Side-chain replacements in a minibinder against a DUF4262 protein

The target was a DUF4262 domain-containing protein from Erythrobacteraceae.

Target sequence: MARQAHAGVGMLQRFRDWIDDARLQAHDSSLLKKIKKFGWTATYVYGDGDEDHQDFAYTLGFSDFAAPELIVFNFDPQLVNGLFWQYFEYQKSGRGLVDGLVFRIPEMDGFECTLRKAVKPQTWERHVFDTIRYSRMQGRGNRPEVMQIVWPSAATGQYPWSPGCPETVITSQPALFEGNPPAGAPMVDLPL

Starting minibinder sequence: GLRYTLTVTESPDGSTVTVEAVDDDGRPIPVEIVSQSEREVFVSIESGRDVFNLLVKLKPPRR

This is the structural model for those sequences.
């Protein structure tokens, strides 16, 4: 009984490993096609609705342009695509994506967001898996540079690092960064 | 921007998943199920400059 159960479990594990490898190959081939077509791509992760699983989106392929990859939590997927394109076009103009950079969109009622350098290990341990595999494929290691796009409270304009920021804004955006943004970081108005 | 409604439907036995996307005008948006498992489905969406993919986490079967 125990030997057959162990052998059966071992065979099932080997079969599961083969299936998982095939799924990952299909997954990564699809990503590579989009990177070839557009220069980059992004993955939006819908959580399962459980407490610890935030929705988030992140890029891969920005590193081919010597730019950091982006991640954003709990942001409308319809807006994320356009927002990532704005950052992509900005960095292509030769201006750097740096810690503390503020984008404002005056035509969206002054909507703004701030880039923060991701330094916490969960960035790579829990979130940007497609980006890590792409980085390895390109010979760039396991810790591609990542910036988090942080959005403020729509009601108060406060960011998670500001005193009095609403708790829901803080808890909706796990902080992958540390501390306050650097003083004097650039602020850029973007067209809609 | 382009708005769309994404509908993910799992068969009663969990063996198949279908994904449909339609825009606000009711027009279908091309989607492809690239891979799936009991825990997630990975979907590619192409419409204009939409470069992103969806990874939809599924609740695991009970027991």
């Amino acid at each position: 009984m125990a030997r057959q159960a162990h052998a059966g479990v071992g065979m099932l594990q080997r079969f599961r490993d083969w299936i998982d490898d095939a799924r990952l190959q299909a997954h990564d081939s699809s990503l590579l096609k989009k990177i070839k077509k557009f220069g980059w791509t992004a993955t939006y992760v819908y959580g399962d609705g459980d407490e610890d699983h935030q929705d988030f989106a992140y890029t891969l392929g920005f590193s081919d342009f010597a730019a950091p990859e982006l991640i954003v939590f709990n942001f409308d997927p319809q807006l994320v695509n356009g927002l990532f394109w704005q950052y992509f076009e900005y960095q292509k103009s030769g201006r750097g994506l740096v810690d503390g950079l503020v984008f404002r969109i005056p035509e969206m009622d002054g909507f703004e967001c701030t880039l923060r350098k991701a330094v916490k290990p969960q960035t790579w341990e829990r979130h940007v898996f497609d980006t890590i595999r792409y980085s390895r494929m390109q010979g760039r290691g396991n810790r591609p540079e990542v910036m988090q796009i942080v959005w403020p409270s729509a009601a108060t304009g406060q960011y998670p690092w500001s005193p009095g920021c609403p708790e829901t804004v803080i808890t909706s955006q796990p902080a992958l960064f540390e501390g306050n943004p650097p003083a004097g970081a650039p602020m850029v108005d973007l067209p809609l | 921007g382009l708005r769309y409604t994404l509908t993910v439907t799992e068969s009663p036995d969990g063996s198949t998943v279908t994904v449909e996307a339609v825009d606000d005008d009711g027009r279908p948006i091309p989607v492809e199920i690239v891979s799936q498992s009991e825990r997630e489905v990975f979907v590619s969406i192409e419409s204009g400059r939409d470069v992103f993919n969806l990874l939809v986490k599924l609740k695991p079967p009970r027991r």

All structures and binding effects described here were predicted by computer, and none was measured.

The first design carried the replacement L55N, and its predicted binding was weaker than that of its parent, the starting sequence. In the binder's fifth strand, L55 formed backbone hydrogen bonds with target Y44 and Y46 and rested against target V45. Asparagine kept these contacts, but its polar amide was probably a poorer neighbour for a hydrophobic valine. Leucine was retained.

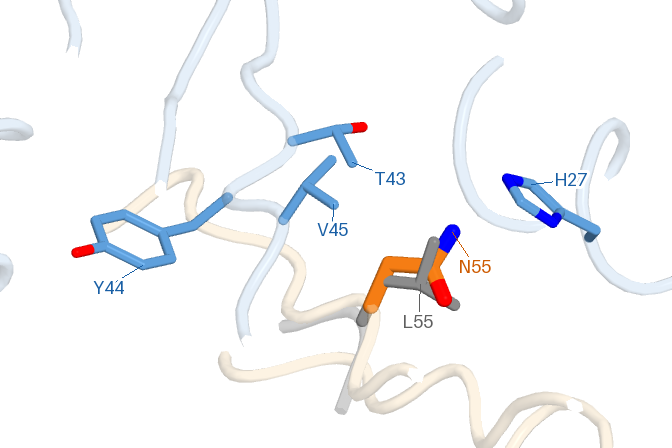
Binder replacement L55N, with the old side chain in gray, the new one in orange, and target H27, T43, Y44 and V45 in blue. Each close-up shows one of several predicted models, with close polar atoms joined by dashes; the discussion ignores those that don't recur across predictions.

L2Y, in the first strand, left predicted binding essentially unchanged. Leucine and tyrosine both only grazed target Q78, so the aromatic ring and its hydroxyl found no new partner. The replacement was not carried forward.

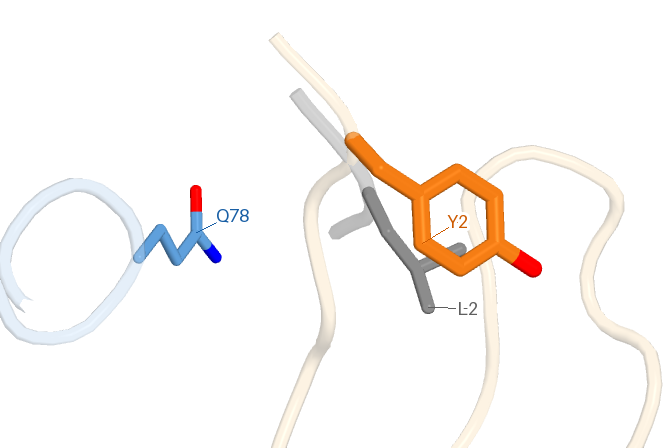
Binder replacement L2Y beside target Q78.

Combining R49S with L55N was predicted to be severely damaging. In the parent, loop residue R49 lay against target W85, hydrogen-bonded to it through the backbone, and formed a salt bridge with target E89. The new design could not be placed reliably on the target, so its contacts were unknown. Serine lacks arginine's reach and charge, which plausibly compounded the harm from L55N, although R49S was not tested alone. Both replacements were dropped.

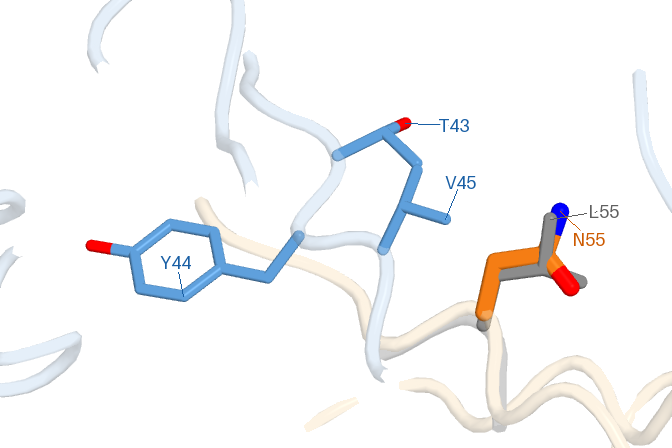
Binder replacement L55N with target T43, Y44 and V45.

With I45W, in the fourth strand, predicted binding was stronger. The backbone of I45 had hydrogen-bonded to target K34, whereas tryptophan made no persistent contact with the target. Elsewhere, binder R3 gained a salt bridge with target D76, binder E46 met target F38, and binder V51 shifted from target W40 and T41 toward K34. The benefit was therefore probably indirect, perhaps a result of the bulky ring repositioning its neighbours. This design became the parent.

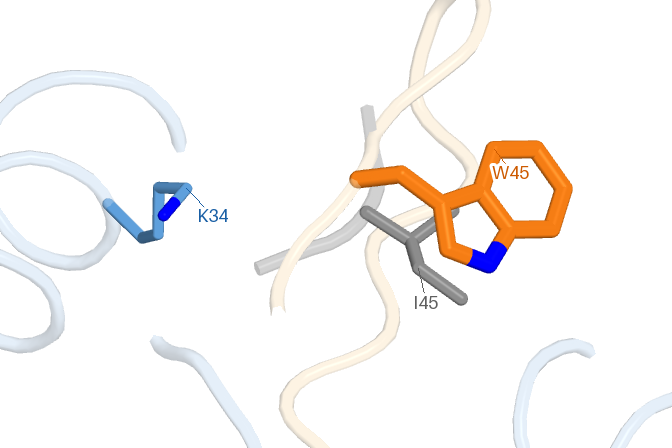
Binder replacement I45W near target K34.

The next design combined S15A, S35Y and F52I, which together were predicted to be advantageous. Position 15, in the second strand, had no lasting target contact before or after. In the third strand, Y35 kept serine's contact with target R23 and also reached H27, a turn further along the same helix. In the fifth strand, I52 stayed against target N81 and added a backbone hydrogen bond to it, while trading target Y44 and Q78 for A42 and F84. No single replacement could be credited, and all three passed into the new parent.

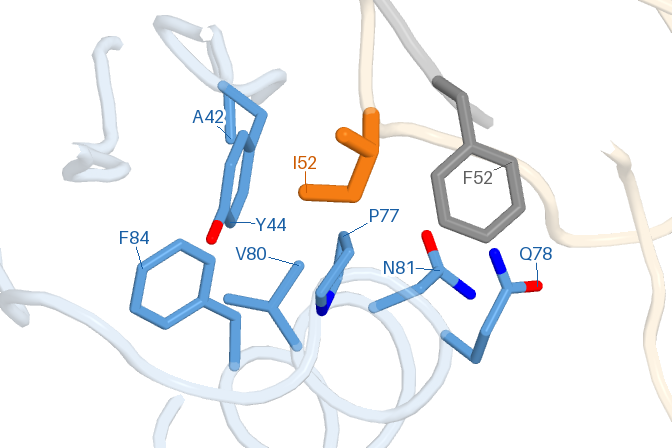
Binder replacement F52I among target A42, Y44, Q78, N81 and F84.

Predicted binding weakened when Y4R and L55F were introduced together. From the first strand, Y4 had hydrogen-bonded to target Y46 and Q78 and leaned on P77 and Q78, while arginine merely brushed Q78. F55 preserved the backbone pairing and the contact with target V45, and extended to target H27. The lost tyrosine contacts seemed the likelier cause, but the two effects were not separated. The parent was kept.

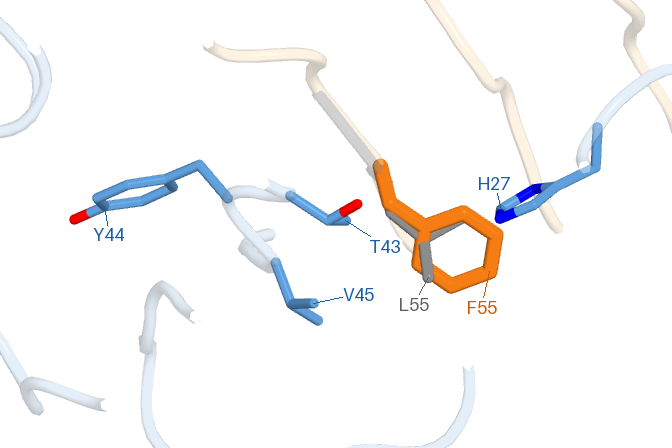
Binder replacement L55F with target H27, T43, Y44 and V45.

V56L, in the fifth strand, made predicted binding much weaker and was discarded. Both side chains touched target Y46, but binder L6 lost its contact with that ring, and binder D50 and N53 lost contacts with target K34 and L31, respectively. Valine's branched shape suits a strand, and the longer leucine may have crowded its neighbours, though the contacts did not fully explain so large an effect.

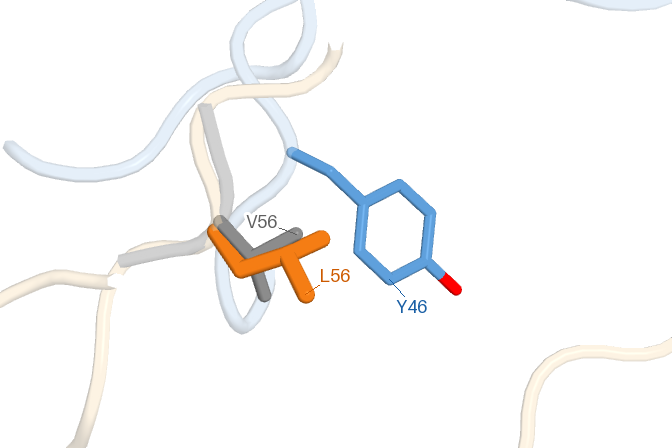
Binder replacement V56L beside target Y46.

The first-strand replacement R3L was predicted to be damaging. In this parent, arginine had only a marginal contact with target Q78, and leucine had no consistent partner. Further away, binder E32 and Q36 gained hydrogen bonds to target S30 and H27, while binder V34 and Y35 lost contact with target S30 and R23. These scattered changes offered no clear cause. Arginine stayed.

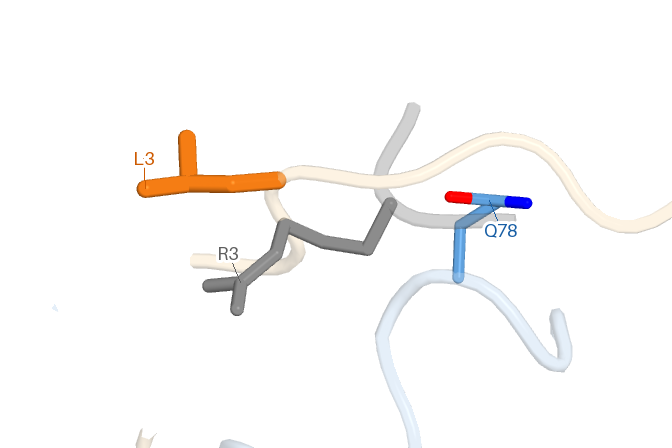
Binder replacement R3L near target Q78.

S37E, in a binder loop, was predicted to be tolerated, with no net gain. Serine had scarcely reached target R23, whereas glutamate lay against it and formed a salt bridge. Opposite charges suit each other, but an exposed salt bridge often does little more than repay the cost of displacing water, which may have been the case here. The parent remained unchanged.

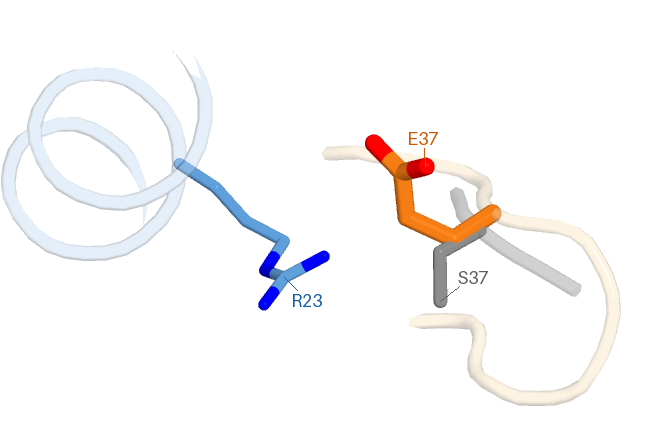
Binder replacement S37E beside target R23.

I52F restored the starting residue at that position, and predicted binding became stronger. Isoleucine had contacted target A42, N81 and F84, while phenylalanine settled against Y44, P77 and N81. Tyrosine and proline offer ring surfaces that probably suit an aromatic partner better than a branched aliphatic one. The result also suggested that the earlier triple replacement had succeeded in spite of F52I. This design became the parent, still carrying A15, Y35 and W45.

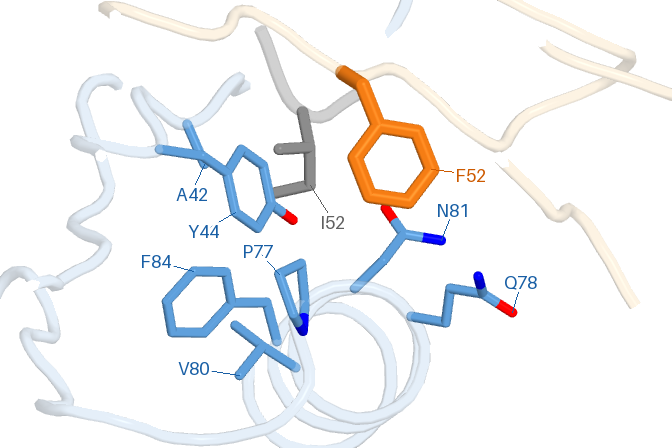
Binder replacement I52F among target A42, Y44, P77, N81 and F84.

Predicted binding fell sharply with L2T. In this parent, the backbone of L2 hydrogen-bonded to target Q78, which threonine only skimmed. Nearby, binder Y4 lost its hydrogen bond to target Y46 and its contact with P77, and binder L6 also parted from target Y46. Since tyrosine had been tolerated at position 2, a large side chain there may help to hold the first strand in place. Leucine was kept.

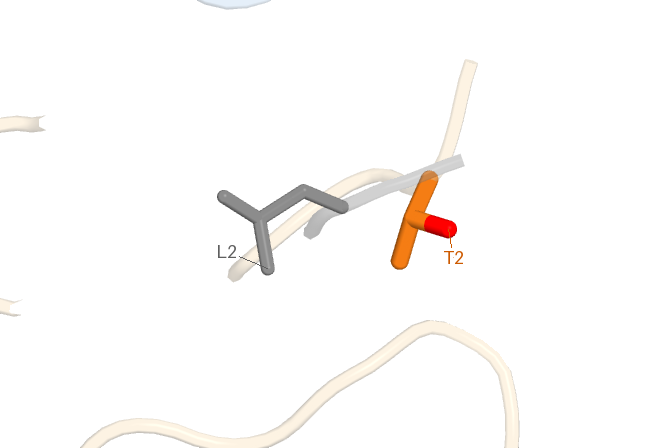
Close-up of binder replacement L2T.

The design carrying R49Q had weaker predicted binding and was set aside. Glutamine preserved the backbone hydrogen bond to target W85, but lost arginine's packing against target F38 and W85 and its salt bridge with E89. A long, positively charged side chain can lie across aromatic rings while reaching a carboxylate, and the shorter, neutral amide apparently could not substitute.

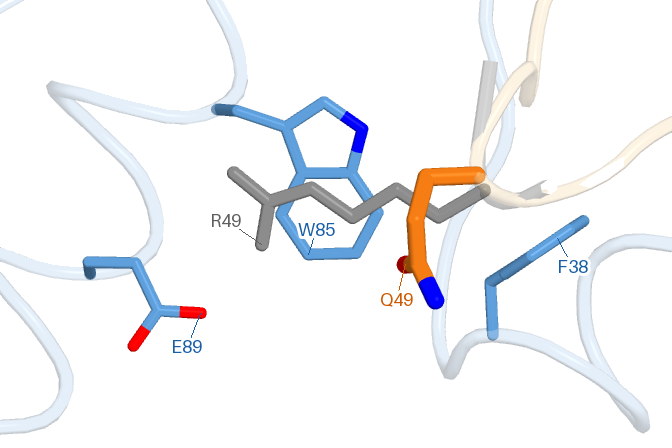
Binder replacement R49Q with target F38, W85 and E89.

L54A, in the fifth strand, was predicted to be highly damaging. Leucine had spanned target Y44 and Y46, whereas alanine reached only Y46. Trimming the side chain to a methyl group probably left part of this aromatic surface uncovered. Hydrogen bonds from binder Y35 to target H27 and from binder D50 to target N81 also disappeared. The replacement was rejected.

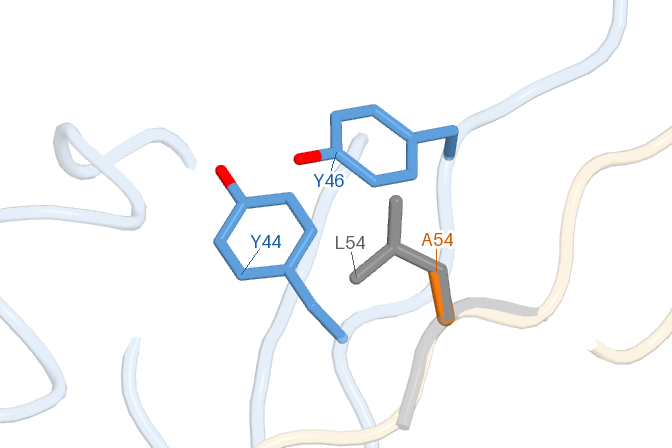
Binder replacement L54A beside target Y44 and Y46.

Together, W45I and F52Y strengthened predicted binding. Neither residue at position 45 engaged the target consistently, and Y52 had the same target neighbours as phenylalanine, namely Y44, P77 and N81, with no hydrogen bond to the target evident for its hydroxyl. Salt bridges appeared between binder E46 and target K34 and between binder K59 and target D50, while losses included the one between binder R49 and target E89. The local contacts did not explain the gain, and neither replacement was isolated in this background. Both entered the new parent.

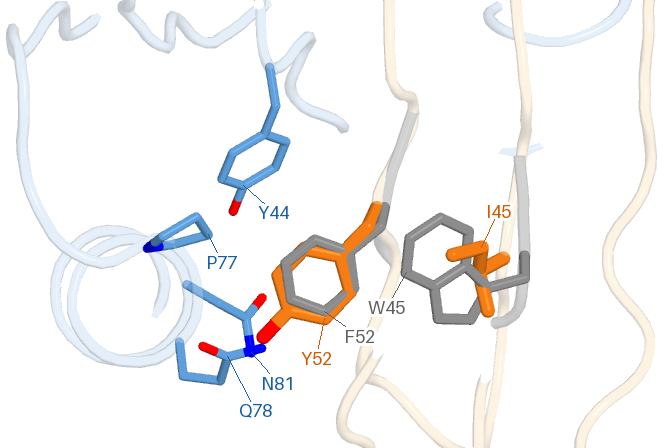
Binder replacements F52Y and W45I, with target Y44, P77, Q78 and N81.

Y4W made no appreciable difference to predicted binding. Tryptophan gave up tyrosine's hydrogen bond to target Y46 but still lay against Y46 and P77. This suggested that aromatic packing mattered more here than the hydroxyl, or that the larger ring made up for its loss. Tyrosine was retained.

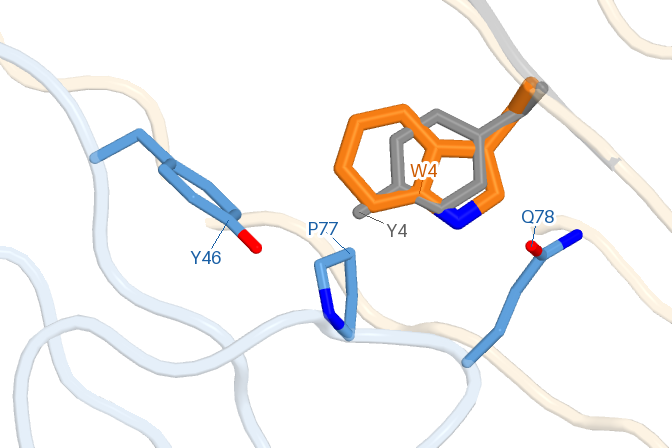
Binder replacement Y4W with target Y46, P77 and Q78.

L55W was predicted to be tolerated, leaving the design level with its parent. Tryptophan maintained the backbone bonds to target Y44 and Y46 and the contact with V45, and also reached target T43 and D130. However, binder Y35 lost its hold on target H27, which may have offset the added surface. The replacement was not adopted.

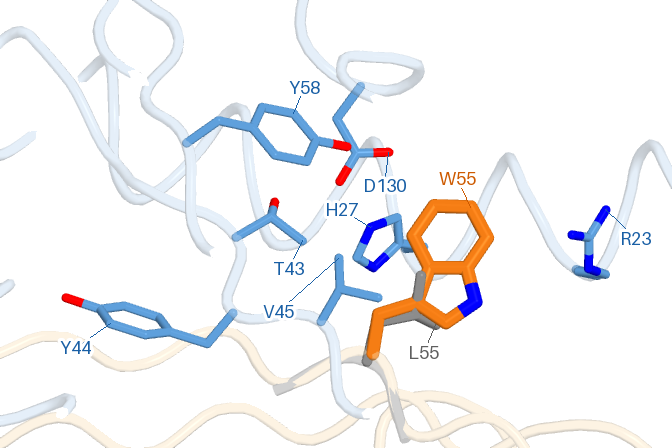
Binder replacement L55W among target H27, T43, Y44, V45 and D130.

The best design overall was the one produced by W45I and F52Y. With position 45 back to isoleucine, it differed from the start only by S15A, S35Y and F52Y, yet its predicted binding was much stronger and its interface was modelled with confidence.

Final sequence: GLRYTLTVTESPDGATVTVEAVDDDGRPIPVEIVYQSEREVFVSIESGRDVYNLLVKLKPPRR

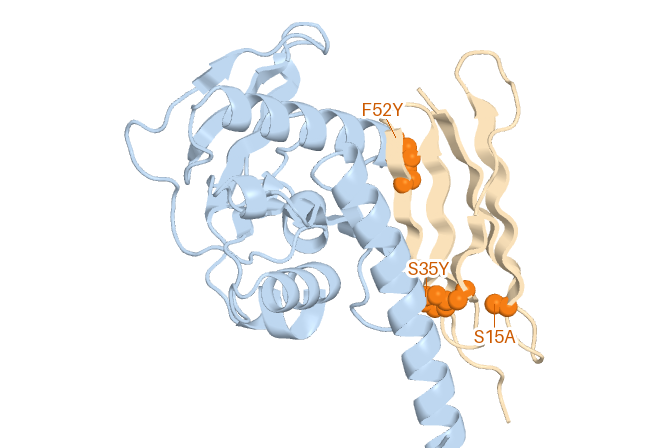
The whole final complex, with the target in pale blue, the binder in pale orange and the side chains that differ from the start as orange spheres.

For this target, the predictions favored a binder strand whose backbone pairs with target Y44 and Y46 through N53, L55 and K57. Along that strand, they favored an aromatic ring at position 52 against target Y44, P77 and N81, leucine at 54 against target Y44, and valine at 56 against target Y46. Position 55 accepted either leucine or tryptophan as a hydrophobic partner for target V45.

Around this core, the favored binder had an aromatic residue at position 4 for target Y46 and P77, a large residue at 2, arginine at 3, and arginine at 49 for target F38 and W85. The best design also placed Y35 against target R23 and H27, and matched charges through binder R39 with target D20, binder E46 with target K34 and K37, and binder K59 with target D50, although these features were not tested individually. The predictions argued most strongly against alanine at 54, leucine at 56, threonine at 2, and serine at 49 combined with asparagine at 55. They also disfavored that asparagine alone, glutamine at 49 and leucine at 3, and gave no reward for an extra salt bridge from position 37.